The binder covered a largely helical surface of RecX, a regulatory protein from Flavobacteriales. Lysines were plentiful there, interspersed with polar residues, aliphatic side chains and aromatic rings, including a tryptophan in a loop. The starting design, a 63-residue minibinder, laid two helices against this surface.

Target sequence: MSGIQPLDMKVVSKLMRYCAYRERSKKEVIQKLQSLGVSFSDPYLDYLTNNNYLNFSRYAHAFALGKFRINKWGKQKIKQALHLNGVDHDLINTAVSSINDEDYTITLNSLAKNKLKDIKGKNEFEIRSKASRYLISKGYEPELIKQALDGLLKD

Starting binder: MSAREIIHKIAKKAYDEIEEAVSELARLAESLSGEEKKAAEKIIDALEEAQYDLYPYIVKLES

The predicted pose of the binder on its target:
């Protein structure tokens, strides 16, 4: 019976709707509670988790898949953003590991190919440098970037 | 609140707002074509580059 807490059910109802719209991080729910004038978040977090409105593994997977598919983010950027959203390291690694390796390579090559169409440079070194900076900023690993650019510029 | 804490709060807020804007703009861009799509994609690139530049400072200033 220690799990029964006197919760403000008007606040709970608002949080339930907030979480039902899309997956929420721990940080997002805490910030929502603060906007409602609530400083003691733990009882509300426990309630939402116990009723399956919150699941941080589910959040991390949805975030990683969405950012990869829509924004074409590499794993490094996804990890950085999940870290800033307060997701535990183990959940981050599990979520980004779910990205299919073949899809990841295809997306990286497509981004690199499309970016090369827009880059102006005096020589191949300058073109590679500009493309690499772009792909690094999207979160792709330097060795994979090198492999992608080697394939595109040699062909 | 210290200057360090204020700078961190502002930088983190900026990073989060850029992330939201980029996500919404990317979804819109899927339905665009021609010059509008190209412009949306260039804006996304600029914003995501800013996020890359912000990240190390946000982590450094974390308390």
């Amino acid at each position: 019976m220690s799990g029964i807490q006197p919760l403000d059910m008007k606040v709970v109802s608002k949080l339930m709707r907030y979480c039902a719209y899309r997956e929420r991080s721990k940080k997002e729910v805490i910030q929502k509670l603060q906007s409602l004038g609530v400083s003691f978040s733990d009882p509300y977090l426990d309630y939402l988790t116990n009723n399956n409105y919150l699941n941080f593994s589910r959040y991390a997977h949805a975030f990683a898949l969405g950012k990869f598919r829509i924004n074409k983010w590499g794993k490094q950027k996804i990890k950085q953003a999940l870290h800033l959203n307060g997701v535990d390291h183990d959940l981050i690694n599990t979520a980004v590991s779910s990205i299919n390796d073949e899809d990841y390579t295809i997306t990286l090559n497509s981004l690199a190919k499309n970016k090369l169409k827009d880059i102006k440079g005096k020589n191949e070194f300058e073109i590679r440098s500009k493309a690499s900076r772009y792909l690094i900023s999207k979160g792709y690993e330097p060795e994979l970037i090198k492999q992608a650019l080697d394939g595109l510029l040699k062909d | 609140m210290s200057a360090r804490e204020i700078i961190h709060k502002i930088a983190k807020k900026a990073y989060d707002e850029i992330e939201e804007a980029v996500s919404e703009l990317a979804r819109l861009a899927e339905s665009l074509s021609g010059e509008e799509k190209k412009a949306a994609e260039k804006i996304i690139d600029a914003l995501e580059e800013a996020q890359y530049d912000l990240y190390p400072y946000i982590v450094k200033l974390e308390s």

All structures and effects on binding described here were computed, and are plausible estimates rather than measurements. Each step was made on, and compared with, the best design so far, called the template.

## Step 1: Position 22

V22D ranked far higher than the starting design and became the template. In the binder's first helix, Val22 had only grazed target Asn71, whereas the aspartate hydrogen-bonded to both Asn71 and Trp73, whose side chains offer donors to a carboxylate. Binder Ala26 also settled against Ile70 and Asn71, and Glu62 bonded to His83, although Glu48 stopped packing on Trp73.

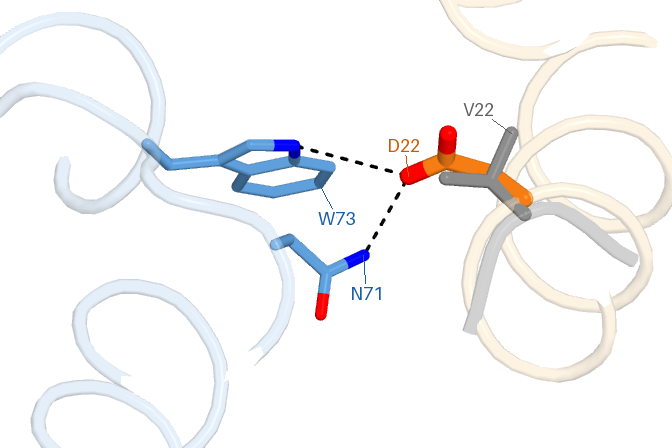
V22D beside target Asn71 and Trp73, with the old side chain in gray, the new one in orange and target residues in blue. The close-ups each come from a single predicted structure, whose polar contacts are dashed; the text follows the consensus of the predictions, so the two can differ.

## Step 2: Position 15

With Y15I, the model judged binding far less likely, and the template stood. Tyr15, in the first helix, had rested on target Leu84; the isoleucine variant could not be placed reliably. A short, branched side chain may have lacked the ring's reach and breadth.

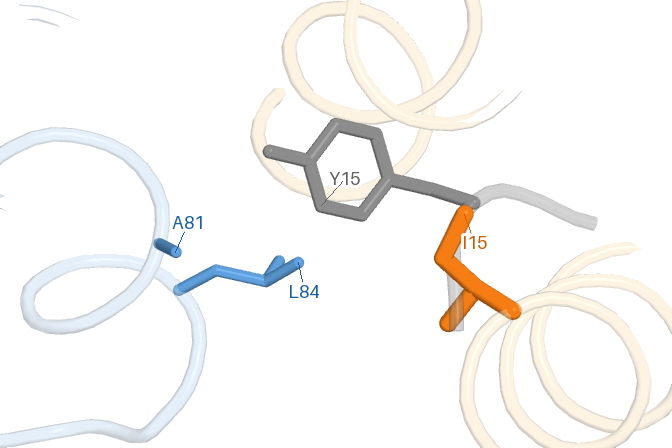
Y15I with target Ala81 and Leu84.

## Step 3: Position 49

E49Y left the ranking essentially unchanged and was not kept. Glu49, in the second helix, had lightly brushed target Arg133 and Ser137. Tyrosine packed against both and against Tyr134, but the broader contact brought no predicted advantage.

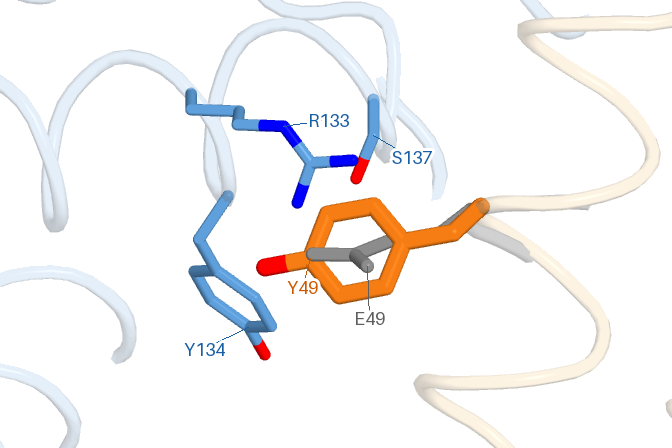
E49Y with target Arg133, Tyr134 and Ser137.

## Step 4: Position 16

D16F ranked higher and was carried forward. Asp16, in the first helix, had lacked a steady partner, while phenylalanine lay against target Lys27, Leu84 and Asn85, plausibly covering more nonpolar surface. Binder Lys12 left Leu84, but new packing appeared between Tyr15 and target Ala81, Gln51 and Lys77, and Tyr55 and His83.

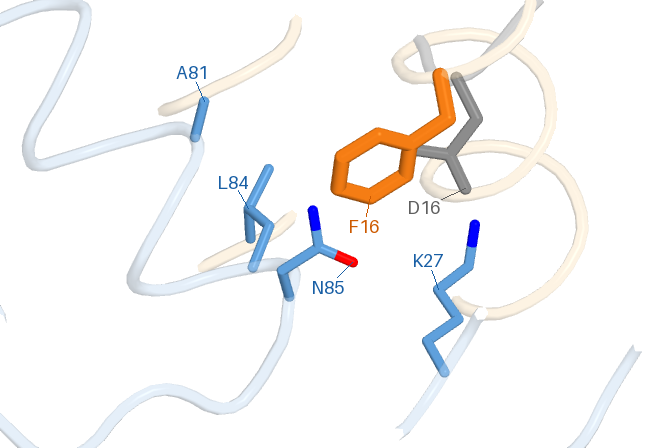
D16F with target Lys27, Ala81, Leu84 and Asn85.

## Step 5: Positions 15, 23 and 49

Y15W + S23D + E49Y made binding more likely, by the model, and all three entered the template. Trp15 kept the tyrosine's contacts with target Ala81 and Leu84. Asp23 exchanged the serine's hydrogen bonds to Lys67 and Asn71 for a salt bridge with Lys67. Tyr49 gave up a salt bridge that the glutamate had by then formed with Arg133, and packed on Arg133, Tyr134 and Ser137. E49Y alone had been neutral on the earlier template, but no single replacement could be credited here.

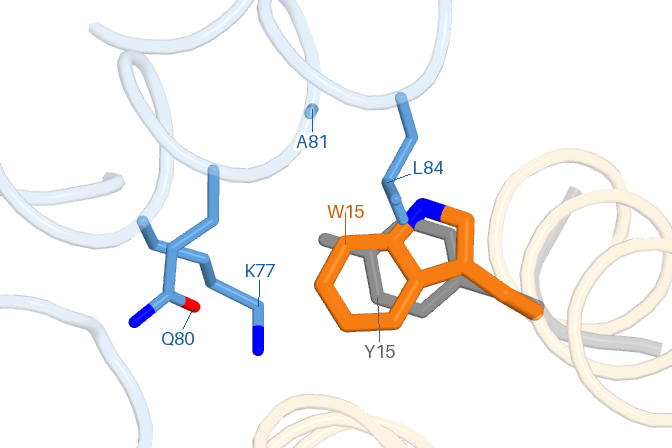
Y15W with target Lys77, Gln80, Ala81 and Leu84.

## Step 6: Positions 22, 38 and 63

D22I + K38R + S63Q ranked lower and was discarded. Isoleucine could not preserve the hydrogen bond from Asp22 to target Asn71, and scarcely met that residue. Binder positions 38, in the second helix, and 63, at the chain's end, had no steady target contact before or after, making position 22 the likeliest cause.

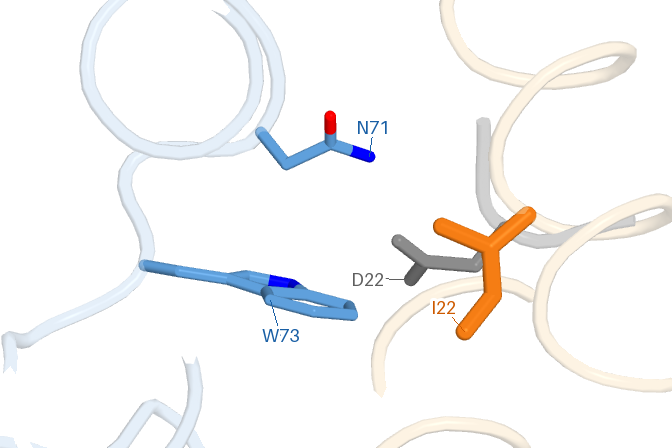
D22I with target Asn71 and Trp73.

## Step 7: Position 14

A14V made no appreciable difference to the ranking, so the template stayed. Neither side chain at this first-helix position engaged the target, although binder Asp23 gained a hydrogen bond to Asn71.

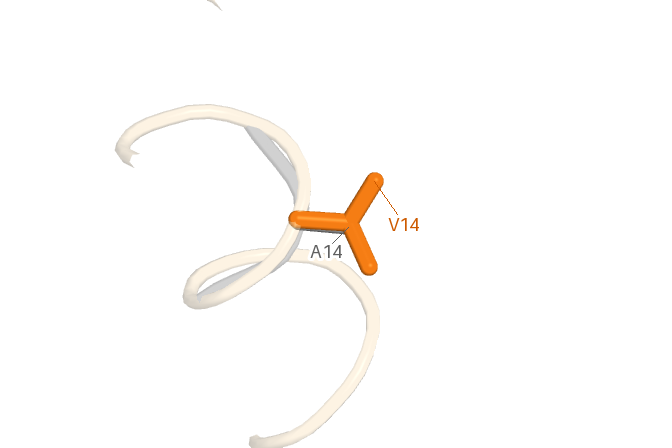
A14V, with no target residue near enough to draw.

## Step 8: Position 22

On its own, D22I ranked lower and was again rejected. The bond from position 22 to target Asn71 disappeared, and a new one from binder Asp23 evidently did not compensate. This replacement could therefore account for the decline in step 6.

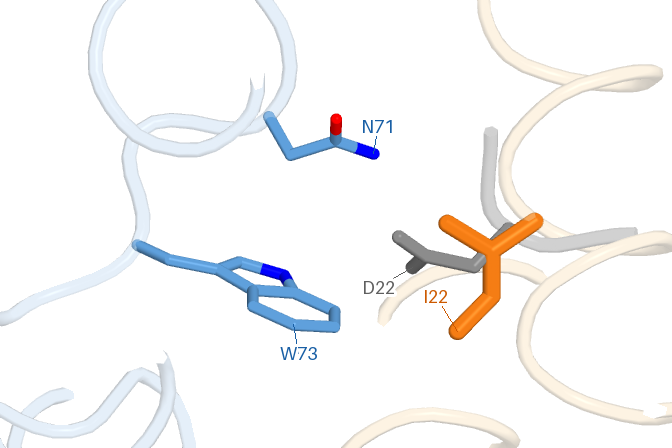
D22I with target Asn71 and Trp73.

## Step 9: Position 22

D22L ranked about level with the template, which was retained. Leucine only skimmed target Asn71 and Trp73, and binder Asp23 again bonded to Asn71. The hydrogen bond from Asp22 was thus dispensable. The contacts did not explain why leucine fared better than isoleucine; perhaps the branch next to the backbone, shared by isoleucine and valine, suited this helical site poorly.

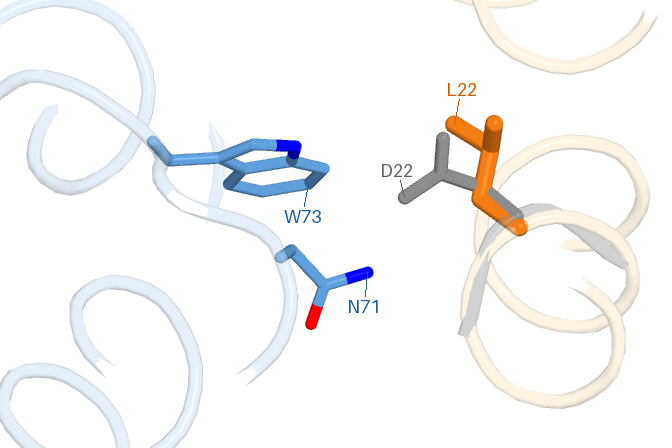
D22L with target Asn71 and Trp73.

## Step 10: Position 15

W15L ranked far lower and was dropped. Tryptophan had covered target Ala81 and Leu84, but with leucine the model found no dependable binding arrangement. Together with Y15I, this suggested that the site needed a large aromatic ring and that hydrophobicity alone was insufficient.

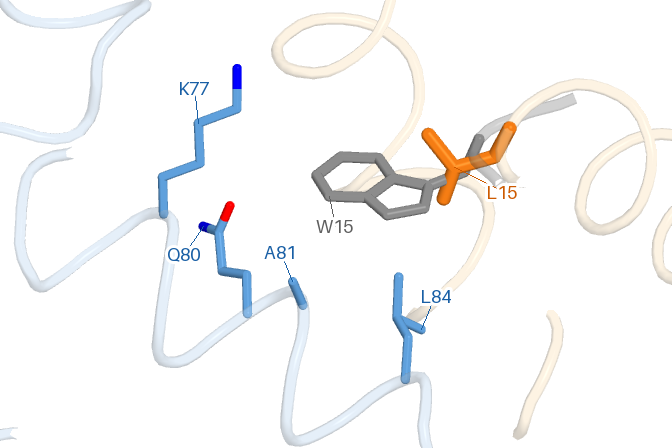
W15L with target Lys77, Gln80, Ala81 and Leu84.

## Step 11: Positions 30, 55 and 62

The model rated E30N + Y55F + E62L far less likely to bind, and none was kept. Asn30 bonded to the backbone of target Ile70, which Glu30 had hardly reached. However, Phe55 lost the tyrosine's packing on Gln80, His83 and Leu84, and Leu62 lost the glutamate's bond to His83.

The binder shifted as well. Its Trp15 left Ala81, Phe16 moved from Leu84 and Asn85 toward Glu28 and Gln31, and Glu19 approached the like-charged Glu28. Losing the tyrosine hydroxyl or the carboxylate near His83 may have loosened the interface, but the effects could not be separated.

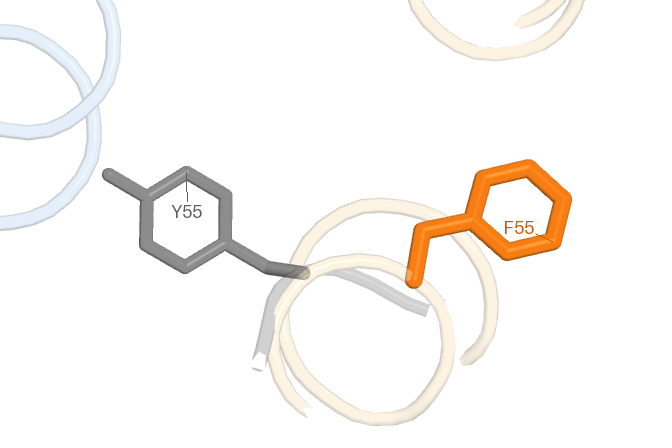
Y55F, with the old binder laid onto the new pose and no target residue near enough to draw.

## Step 12: Positions 19, 26 and 52

E19Q + A26Q + Y52S ranked lower, leaving the template in place. Gln19 stayed on target Trp73 but lost the glutamate's packing and salt bridge with Lys67. Gln26 touched Asn71 as alanine had, while the small Ser52 kept Ser137 but no longer reached Ile136. Binder Asp23 took over the Asn71 bond from Asp22, and Glu48 traded its Lys77 contacts for packing on Lys138. Lost charge pairing and lost aromatic surface were both plausible causes.

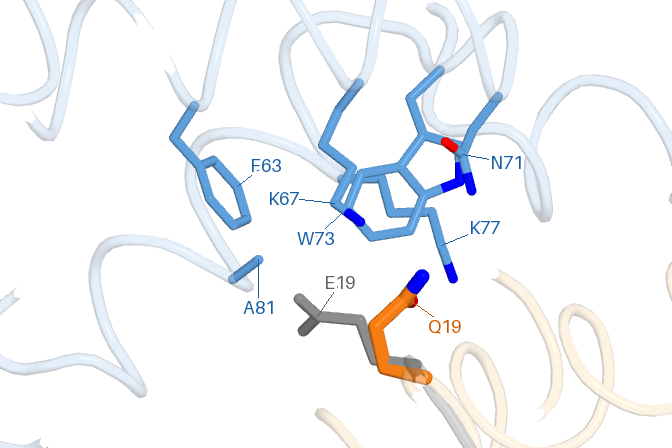
E19Q with target Phe63, Lys67, Asn71, Trp73, Lys77 and Ala81.

## Step 13: Positions 15, 49 and 51

For W15Q + Y49F + Q51N the ranking fell sharply, and the variant was set aside. No trustworthy complex emerged to compare with the template, where Trp15 lay on target Ala81 and Leu84, Tyr49 on Arg133, Tyr134 and Ser137, and Gln51 bonded to Lys77. Removing the ring at position 15 might have sufficed, given steps 2 and 10, though the other replacements may have contributed.

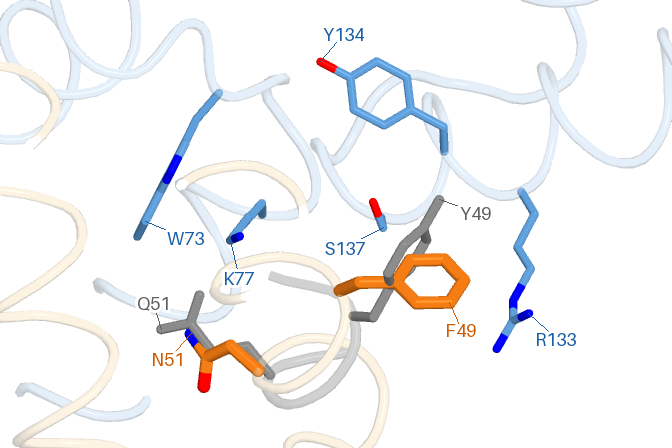
Y49F + Q51N with target Trp73, Lys77, Arg133, Tyr134 and Ser137.

## Step 14: Position 33

Binding was about equally likely with S33D, by the model, and it was not adopted. This binder loop position had no steady target partner with either side chain.

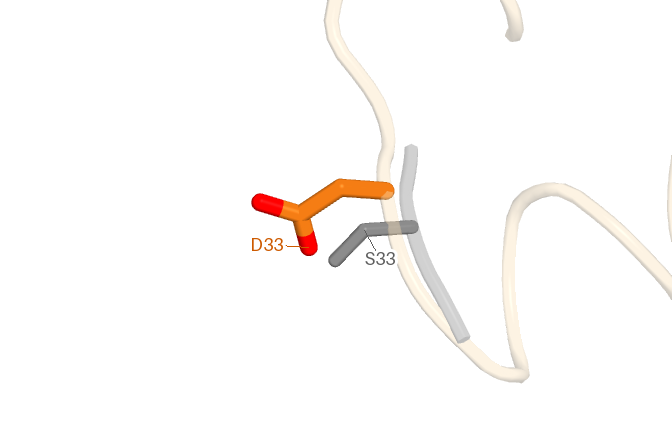
S33D, with no target residue near enough to draw.

## Step 15: Position 51

Q51D ranked far below the template and was rejected. Gln51, in the second helix, had hydrogen-bonded to and packed against target Lys77; aspartate formed a salt bridge instead. Meanwhile, binder Glu48 lost its backbone hydrogen bond with Lys77, Glu19 its packing on Lys67, and Ile58 its contact with Leu84. The shorter, charged side chain may have paired with the lysine at the expense of the surrounding fit.

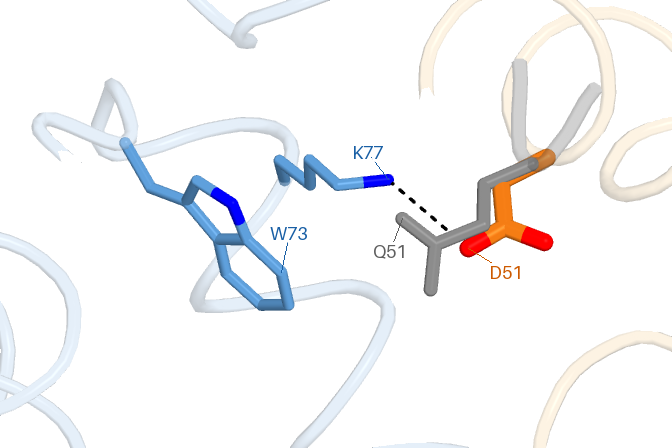
Q51D with target Trp73 and Lys77.

## Step 16: Positions 16, 22 and 48

F16D + D22V + E48D was far less likely to bind, according to the model, and the template remained. The two reversions removed the ring's packing on target Lys27, Leu84 and Asn85 and position 22's bond to Asn71, which passed to Asp23. Asp48 formed salt bridges with Lys77 and Lys138 but lacked the glutamate's hydrogen bonds with Trp73 and Lys77. Binder Lys12 returned to Leu84, near the like-charged Lys27. Because two earlier gains were undone, the effect of E48D itself stayed uncertain.

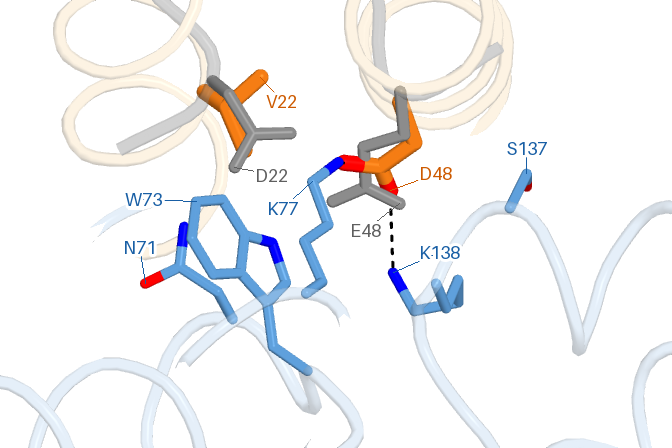
E48D + D22V with target Asn71, Trp73, Lys77, Ser137 and Lys138.

## The resulting design

The best design was that of step 5, carrying Y15W + D16F + V22D + S23D + E49Y. It ranked far higher than the start, with a confidently predicted interface.

Final binder: MSAREIIHKIAKKAWFEIEEADDELARLAESLSGEEKKAAEKIIDALEYAQYDLYPYIVKLES

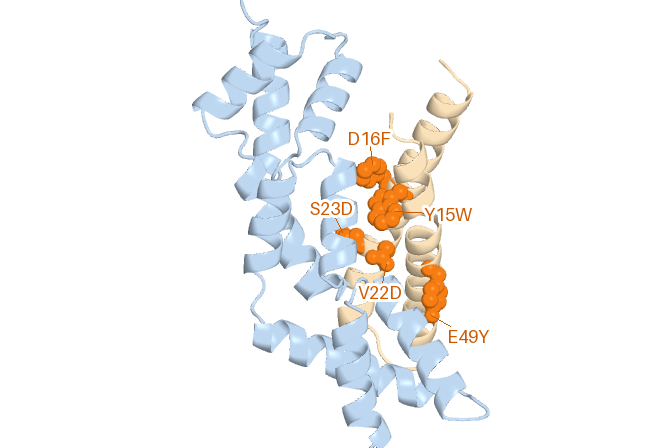
The final complex, with the target pale blue, the binder pale orange and side chains that differ from the start as orange spheres.

The predictions favored aromatic cover around target Leu84: tryptophan or tyrosine at binder position 15 and phenylalanine at 16. They also favored aspartate at 22 beside Asn71, with leucine tolerated, and glutamine at 51 against Lys77.

Other features were supported less directly, having been changed only in combination or not at all. Binder carboxylates met target lysines, with Glu19 and Asp23 at Lys67, Asp45 at Lys115 and Glu48 at Lys138. Tyr52 covered Ile136, while Tyr55 and Glu62 engaged His83. Position 49 accepted glutamate or tyrosine, and the replacements at 14 and 33 mattered little.

The model disfavored isoleucine or leucine at 15, valine or isoleucine at 22, and aspartate at 51, where even a new salt bridge on this lysine-rich surface did not make up for the predicted loss of fit.